Student: The target is an Arm DNA-binding domain-containing protein from Gammaproteobacteria.

Target sequence: MSLSDNWLRAINGNPYLEKPEFADRDGLSVRITPAGTITWQYRFRIDNPSGCLTFGLYPDLGLADARKLVPV

Starting nanobody, numbered sequentially along the chain: QVQLQESGGGLVQAGGSLRLSCAASGQTSSILASGWFRQAPGKEREFVALIASFGSITYYADSVQGRFTISRDNAETTVYLQMNSLKPEDTAVYYCAAATRLSSDYRKMFAYWGQGTQVTVSS

In silico complex, binder last:
Amino acid sequence: MSLSDNWLRAINGNPYLEKPEFADRDGLSVRITPAGTITWQYRFRIDNPSGCLTFGLYPDLGLADARKLVPV
Amino acid sequence: QVQLQESGGGLVQAGGSLRLSCAASGQTSSILASGWFRQAPGKEREFVALIASFGSITYYADSVQGRFTISRDNAETTVYLQMNSLKPEDTAVYYCAAATRLSSDYRKMFAYWGQGTQVTVSS
């Protein structure tokens, strides 16, 4: 399952009470707060099994640009 | 280019506290995460803590969880490591590092490193 810009635009800045995290591909995901704040995450491992690096905010960093930053 | 400078190291008795600082300069807007690593004599460099540039998400090595706190001054590009309940095993050179790219190999994420600051914990 991958993210869409239409879906992200509909969520951004609006009250949100659903699942807080959605995966795109290649370790990219978003986290969504109850206020509708959307943060880009990249899942990685250091010496811990469950690390995610937050690296930007939608829409300042759009979906296409976020995908370009993620290693293939 | 990013330049990093650590400070705050020193000698402290077991159970004591120290606060390390890492000042970043140059193209600091390119930093995705800041971190602390340490290396004791004869050992490999090991991860201590990191803080993401976006949001307040932090991660800690198991050996320091609950004793060390990484934080950032929002008005400046300075990252701190508050080290409490220090043990002789924490004795090492502590390095500040900055990640400027994403990678599945975390070592490739951290492209910039400071010169290190010595922390010595006496029993």
């Amino acid at each position: 399952m991958s993210l869409s810009d239409n879906w992200l635009r509909a969520i951004n800045g609006n009250p949100y009470l659903e699942k807080p995290e959605f995966a795109d591909r290649d370790g990219l995901s978003v986290r969504i707060t109850p206020a509708g704040t959307i943060t880009w995450q990249y899942r990685f491992r250091i010496d811990n099994p469950s690390g995610c690096l937050t690296f930007g905010l939608y829409p300042d960093l759009g979906l296409a640009d976020a995908r370009k930053l993620v290693p293939v | 280019q990013v330049q990093l400078q650590e400070s705050g190291g020193g000698l402290v008795q077991a159970g004591g506290s120290l606060r390390l600082s890492c000042a970043a300069s140059g193209q600091t807007s390119s930093i995705l995460a800041s971190g602390w690593f340490r290396q004791a004599p004869g050992k490999e460099r090991e991860f201590v803590a990191l803080i993401a540039s976006f949001g307040s998400i932090t991660y800690y090595a198991d050996s320091v969880q609950g004793r060390f706190t990484i934080s950032r001054d929002n008005a400046e590009t300075t990252v701190y490591l508050q080290m409490n309940s220090l043990k002789p095993e924490d004795t090492a050179v502590y390095y500040c590092a900055a990640a400027t790219r994403l990678s599945s190999d975390y070592r490739k994420m951290f492209a910039y490193w400071g010169q290190g600051t010595q922390v010595t914990v006496s029993s």

Tutor: The structures here are all computed, so every effect on binding is a prediction, not a measurement.

Student: What does mutating the binder's alanine 33 to leucine and phenylalanine 54 to isoleucine do to predicted binding?

Tutor: It is predicted to impair binding. Originally, Ala33 in CDR1 only grazes the target's Leu53, while Phe54 in CDR2 lies against the target's Thr54, Phe55 and Gly56. Losing that flat ring may matter, but the variant has no reliable pose, and neither mutation can be blamed alone.

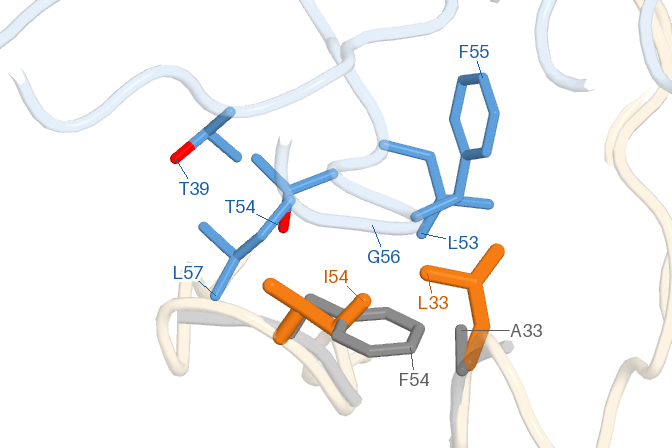
Phenylalanine 54 to isoleucine and alanine 33 to leucine, overlaid on the earlier pose near target Leu53 to Leu57, with old side chains gray, new ones orange and target residues blue. Throughout, dashed lines are the polar contacts of just the one model drawn; the text goes by what most predictions agree on, which may be fewer bonds.

Student: Would tyrosine 106 to phenylalanine be expected to raise or lower binding relative to the best design so far?

Tutor: Neither; predicted binding stays about the same. This CDR3 residue keeps its contact with the target's Ile46 and also reaches Phe44. The hydroxyl seems dispensable, but the starting design stays.

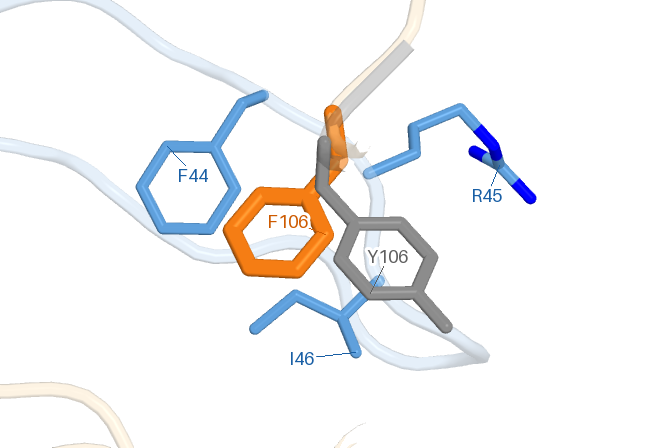
Tyrosine 106 to phenylalanine beside target Phe44, Arg45 and Ile46.

Student: Should I prioritize leucine 102 to isoleucine?

Tutor: No, predicted binding falls. Leu102 in CDR3 nestles among the target's Tyr42, Phe55, Leu69 and Val70. Isoleucine is equally greasy but branches nearer the backbone, which may suit this hydrophobic patch less well. Its placement is too uncertain to confirm that.

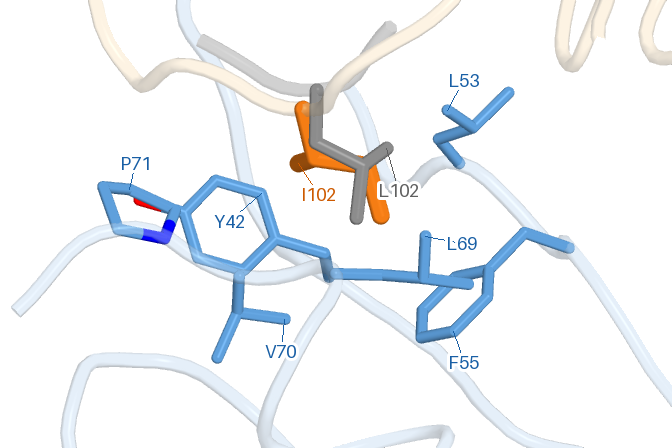
Leucine 102 to isoleucine among target Tyr42, Phe55, Leu69 and Val70.

Student: Does phenylalanine 54 to tyrosine, with tyrosine 106 to arginine, reduce the computed affinity?

Tutor: Yes, predicted affinity decreases. One mutation adds a hydroxyl to the ring lying on the target's Thr54 to Gly56, and the other puts a charge where tyrosine meets the target's nonpolar Ile46. Either could be costly, and there is no dependable pose to tell them apart.

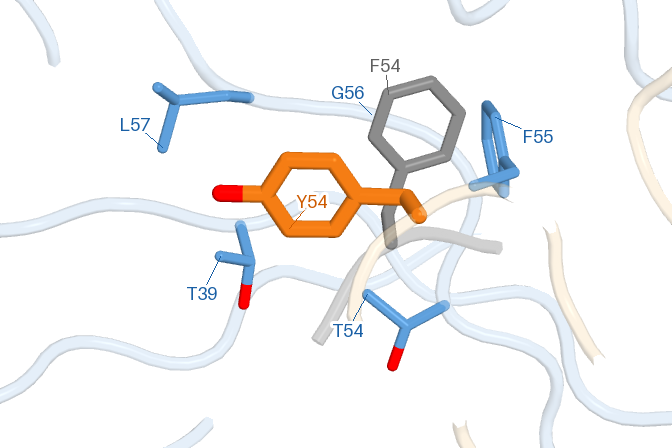
Phenylalanine 54 to tyrosine near target Thr54, Phe55 and Gly56.

Student: Explain what alanine 52 to aspartate and tyrosine 59 to valine do together.

Tutor: They enhance predicted binding, and this becomes the best design so far. In CDR2, Ala52 hardly reaches the target, whereas Asp52 rests on its Leu53 and hydrogen-bonds to both the backbone and side chain of its Thr54. Val59 gives up tyrosine's contacts with target Gly51 and Cys52, including a hydrogen bond, and meets Pro49 instead. The binder's Ile57 and Leu102 also gain contact with Leu53. The new hydrogen bonds plausibly help, though the two mutations share the credit.

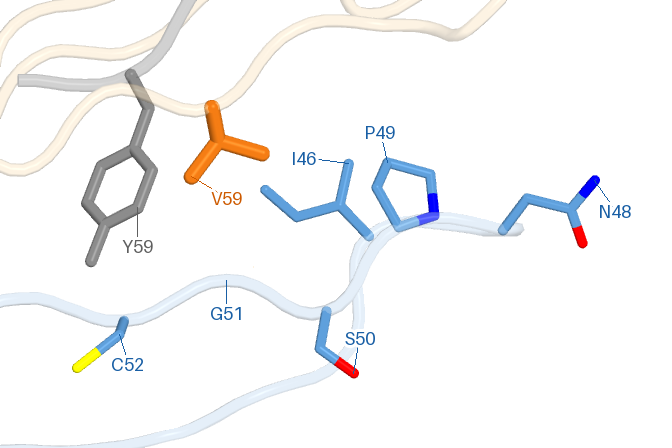
Tyrosine 59 to valine beside target Pro49, Gly51 and Cys52.

Student: Against that design, would leucine 102 to isoleucine plus tyrosine 106 to valine be expected to raise or lower binding?

Tutor: They are predicted to lower it. Leu102 now touches the target's Leu53 as well as its earlier partners, and Tyr106 covers target Phe44 and Ile46, which a short valine may struggle to span. No convincing pose emerges, but isoleucine 102 already fares worse alone, so valine need not be responsible.

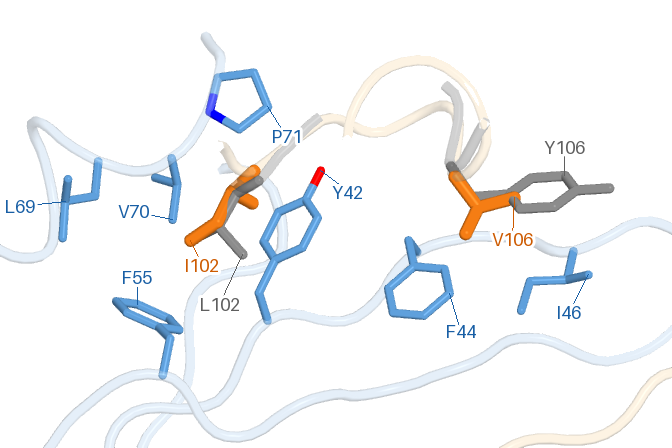
Leucine 102 to isoleucine and tyrosine 106 to valine near target Tyr42, Phe44, Ile46 and Phe55.

Student: Is leucine 102 to tryptophan, with methionine 109 to tryptophan, worth prioritizing?

Tutor: No, predicted binding falls sharply. Leu102 already occupies its hydrophobic patch, and Met109, also in CDR3, sits against the target's Phe44 and Leu53. Two bulky double rings may overcrowd this surface, although the variant cannot be placed reliably enough to show it.

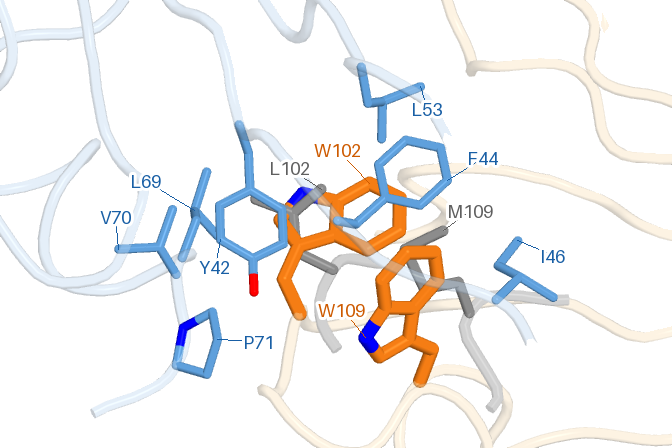
Leucine 102 and methionine 109, each changed to tryptophan, near target Tyr42, Phe44, Leu53 and Leu69.

Student: Do isoleucine 57 to aspartate and serine 104 to leucine reduce the modeled affinity?

Tutor: No, predicted affinity increases, and both are carried forward. Asp57 in CDR2 keeps isoleucine's contacts with target Cys52 and Leu53, and adds a salt bridge to Arg31 and a hydrogen bond to Thr54. Leu104 in CDR3 trades serine's hydrogen bond with the target's Tyr42 backbone for contact with Pro71. Meanwhile, the binder's Asp52 loses its bond to the Thr54 side chain, and its Arg107 loses a salt bridge to target Asp47. Matching charge and adding nonpolar contact could both contribute.

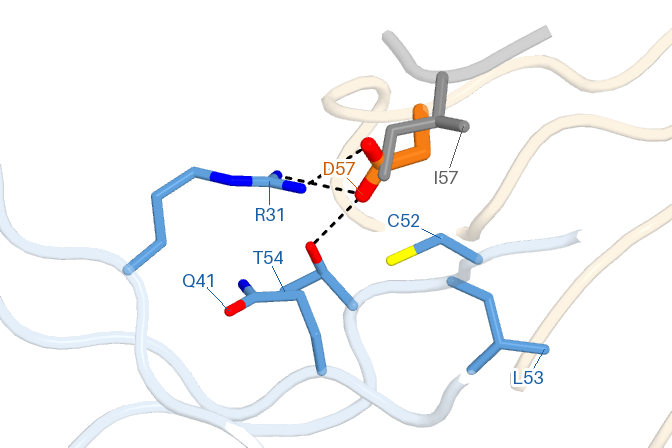
Isoleucine 57 to aspartate beside target Arg31, Cys52, Leu53 and Thr54.

Student: What is leucine 32 to tryptophan expected to do to binding?

Tutor: It greatly impairs predicted binding. Leu32 in CDR1 just brushes the target's Thr54 and Phe55, and tryptophan leaves the complex without a trustworthy pose. Light contact need not mean spare room: the larger ring may clash or reshape the loop.

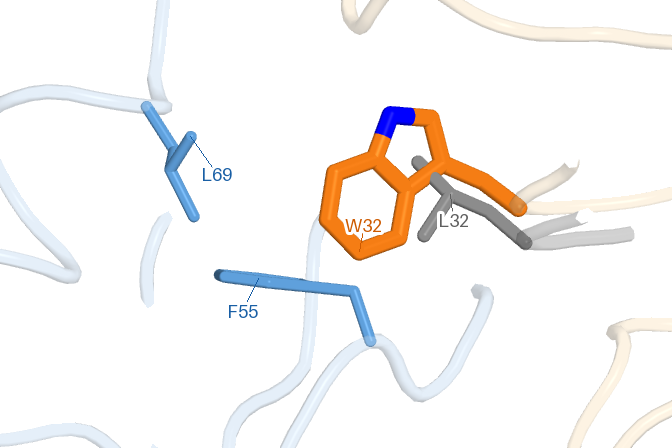
Leucine 32 to tryptophan near target Phe55 and Leu69.

Student: Would serine 103 to tyrosine and leucine 104 to phenylalanine raise or lower predicted binding?

Tutor: They are expected to lower it. Ser103 in CDR3 hydrogen-bonds to the target's Tyr42 backbone, while Tyr103 only skims the surface. Phe104 takes up such a bond, leaves target Pro71 for Phe44 and Arg45, and forms a backbone hydrogen bond with Arg45, as does the binder's Tyr106. The Arg107 salt bridge also returns. These gains don't explain the decline, so new contacts alone are a poor guide.

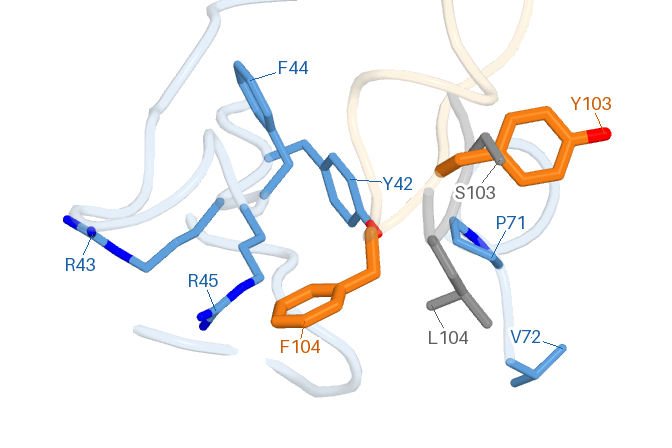
Leucine 104 to phenylalanine and serine 103 to tyrosine near target Tyr42, Phe44, Arg45 and Pro71.

Student: Should I prioritize serine 56 to tyrosine?

Tutor: There is no particular reason to; predicted binding is essentially unchanged. Ser56 in CDR2 sits at the fringe of the target's Arg31 and Thr54. Tyrosine lies against Thr39 and Thr54, but that extra contact apparently earns little, so serine stays.

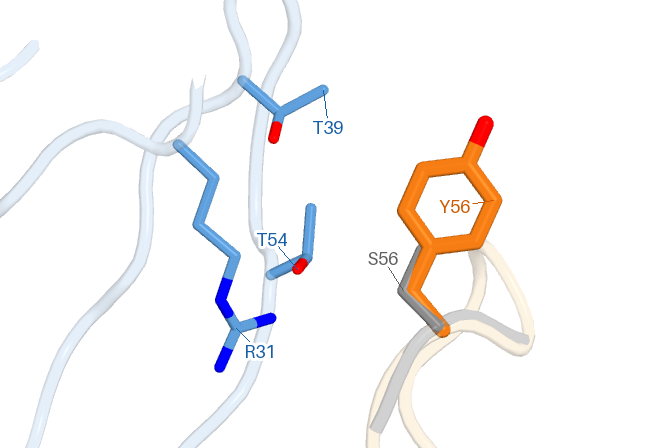
Serine 56 to tyrosine near target Arg31, Thr39 and Thr54.

Student: Is phenylalanine 54 to histidine, with tyrosine 106 to methionine, expected to reduce affinity?

Tutor: Yes, predicted affinity drops steeply. His54 keeps the target's Thr54 but loses Phe55 and Gly56. Met106 keeps target Phe44 but loses Ile46, as do the binder's Phe47 and Val59. Thinner packing at both sites is a plausible cause, though their shares can't be separated.

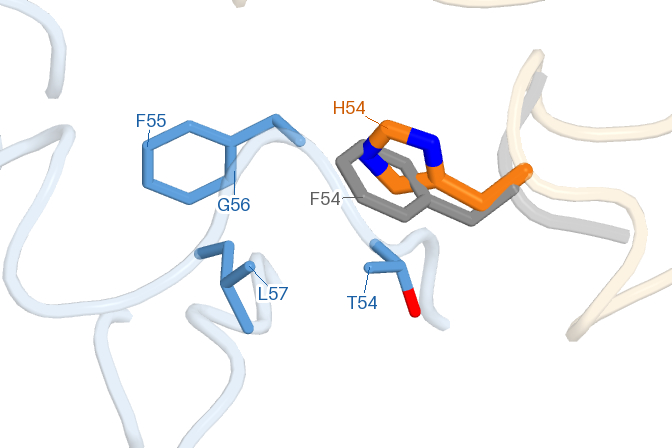
Phenylalanine 54 to histidine beside target Thr54, Phe55 and Gly56.

Student: What about phenylalanine 54 to arginine by itself?

Tutor: It is expected to impair binding. Arg54 also retains only the target's Thr54, and the binder's Asp57 loses its hold on target Cys52, Leu53 and Thr54. New contacts from CDR1 apparently don't compensate. This single mutation suggests that phenylalanine's flat, nonpolar ring matters, consistent with the other variants at this position.

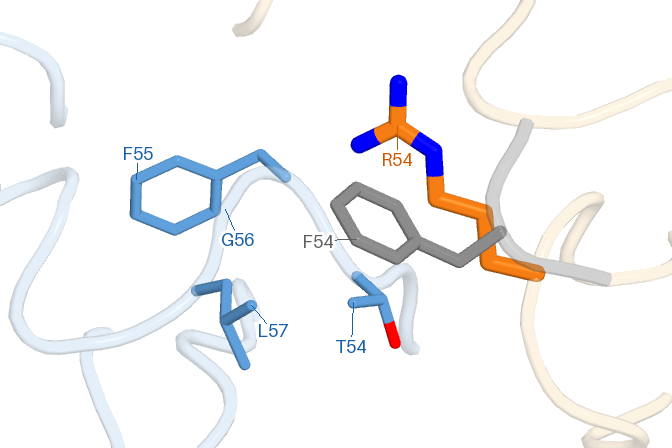
Phenylalanine 54 to arginine beside target Thr54, Phe55 and Gly56.

Student: Relative to the best design so far, would serine 56 to alanine be expected to raise or lower binding?

Tutor: Neither; it is predicted to leave binding about the same. Alanine, like serine, scarcely meets the target's Arg31 and Thr54. With both a larger and a smaller residue tolerated, this position seems to contribute little, and serine remains.

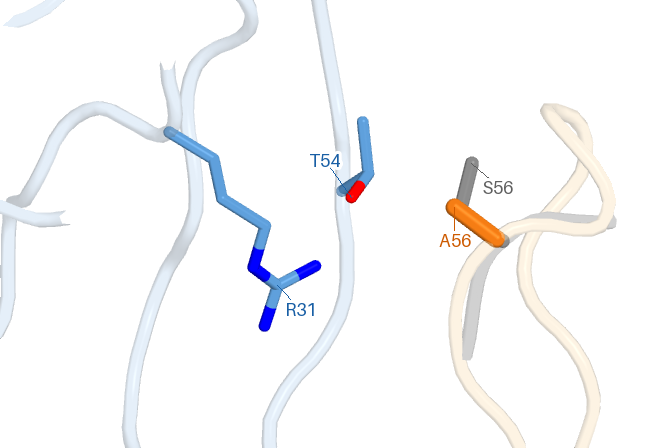
Serine 56 to alanine near target Arg31 and Thr54.

Student: Should I prioritize tyrosine 106 to phenylalanine on the current design?

Tutor: Yes, predicted binding rises greatly, making this the best design so far. The ring keeps the target's Phe44 and moves from Ile46 to Pro49. The binder's framework residue Phe47 makes the same switch, and its Phe54 gains target Leu57, while its Leu50 and Val59 lose contact with Phe44 and Ile46 respectively. This mutation makes little difference on the starting design, so the benefit appears to depend on the mutations kept since. Perhaps they let a ring without a hydroxyl settle better on this nonpolar loop.

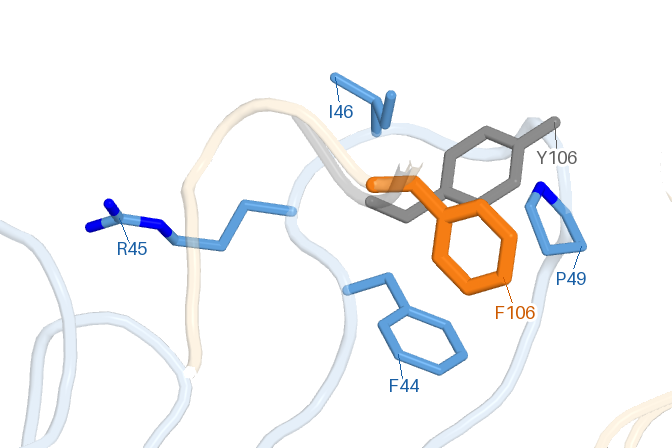
Tyrosine 106 to phenylalanine beside target Phe44, Ile46 and Pro49.

Student: Does aspartate 52 to glycine reduce the computed affinity?

Tutor: Yes, predicted affinity decreases markedly. Asp52 rests on the target's Leu53 and Thr54 and hydrogen-bonds to the Thr54 backbone, while glycine hardly reaches Leu53. The binder's Asp57 and Leu102 lose contact with Leu53 too. Aspartate probably anchors this region, and glycine's flexibility may add to the loss.

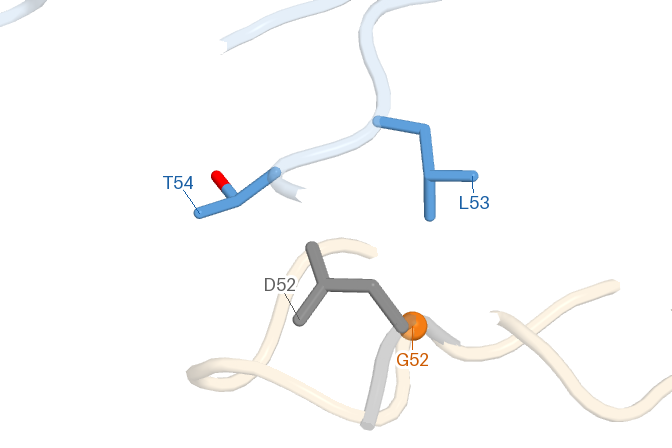
Aspartate 52 to glycine beside target Leu53 and Thr54.

Student: Which design comes out best overall?

Tutor: The one combining alanine 52 to aspartate, isoleucine 57 to aspartate, tyrosine 59 to valine, serine 104 to leucine and tyrosine 106 to phenylalanine. It is predicted to bind far better than the start, with a confidently modeled interface.

Final sequence: QVQLQESGGGLVQAGGSLRLSCAASGQTSSILASGWFRQAPGKEREFVALIDSFGSDTVYADSVQGRFTISRDNAETTVYLQMNSLKPEDTAVYYCAAATRLSLDFRKMFAYWGQGTQVTVSS

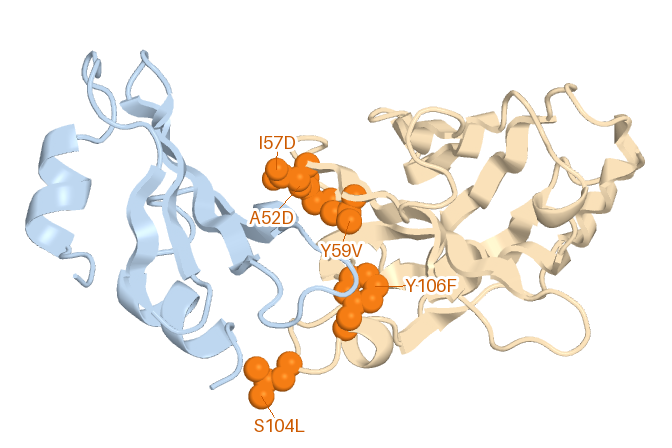
The whole final complex, with the target pale blue, the binder pale orange and side chains that differ from the start as orange spheres.

Student: So what does this target want from a binder?

Tutor: The predictions favor polar anchors beside well-fitted hydrophobic packing. In CDR2, they favor Asp52 bonding to the target's Thr54 backbone, Asp57 pairing with its Arg31, and Phe54 lying along its Thr54 to Leu57. In CDR3, they favor Leu102 among target Tyr42, Leu53, Phe55 and Val70, and Phe106 on target Phe44 and Pro49. The binder's Val59 and Met109 also meet Phe44, Ser103 bonds to the Tyr42 backbone, and Leu104 covers Pro71. These four, like Asp57, change only in pairs, so their individual value is less certain. Position 56 is tolerant.

The predictions argue against tryptophan at 32, glycine at 52, arginine at 54 and isoleucine at 102, and against paired bulky replacements at 102 and 109 or at 103 and 104. Position 106 shows that a neutral mutation can be worth revisiting once the surrounding interface changes.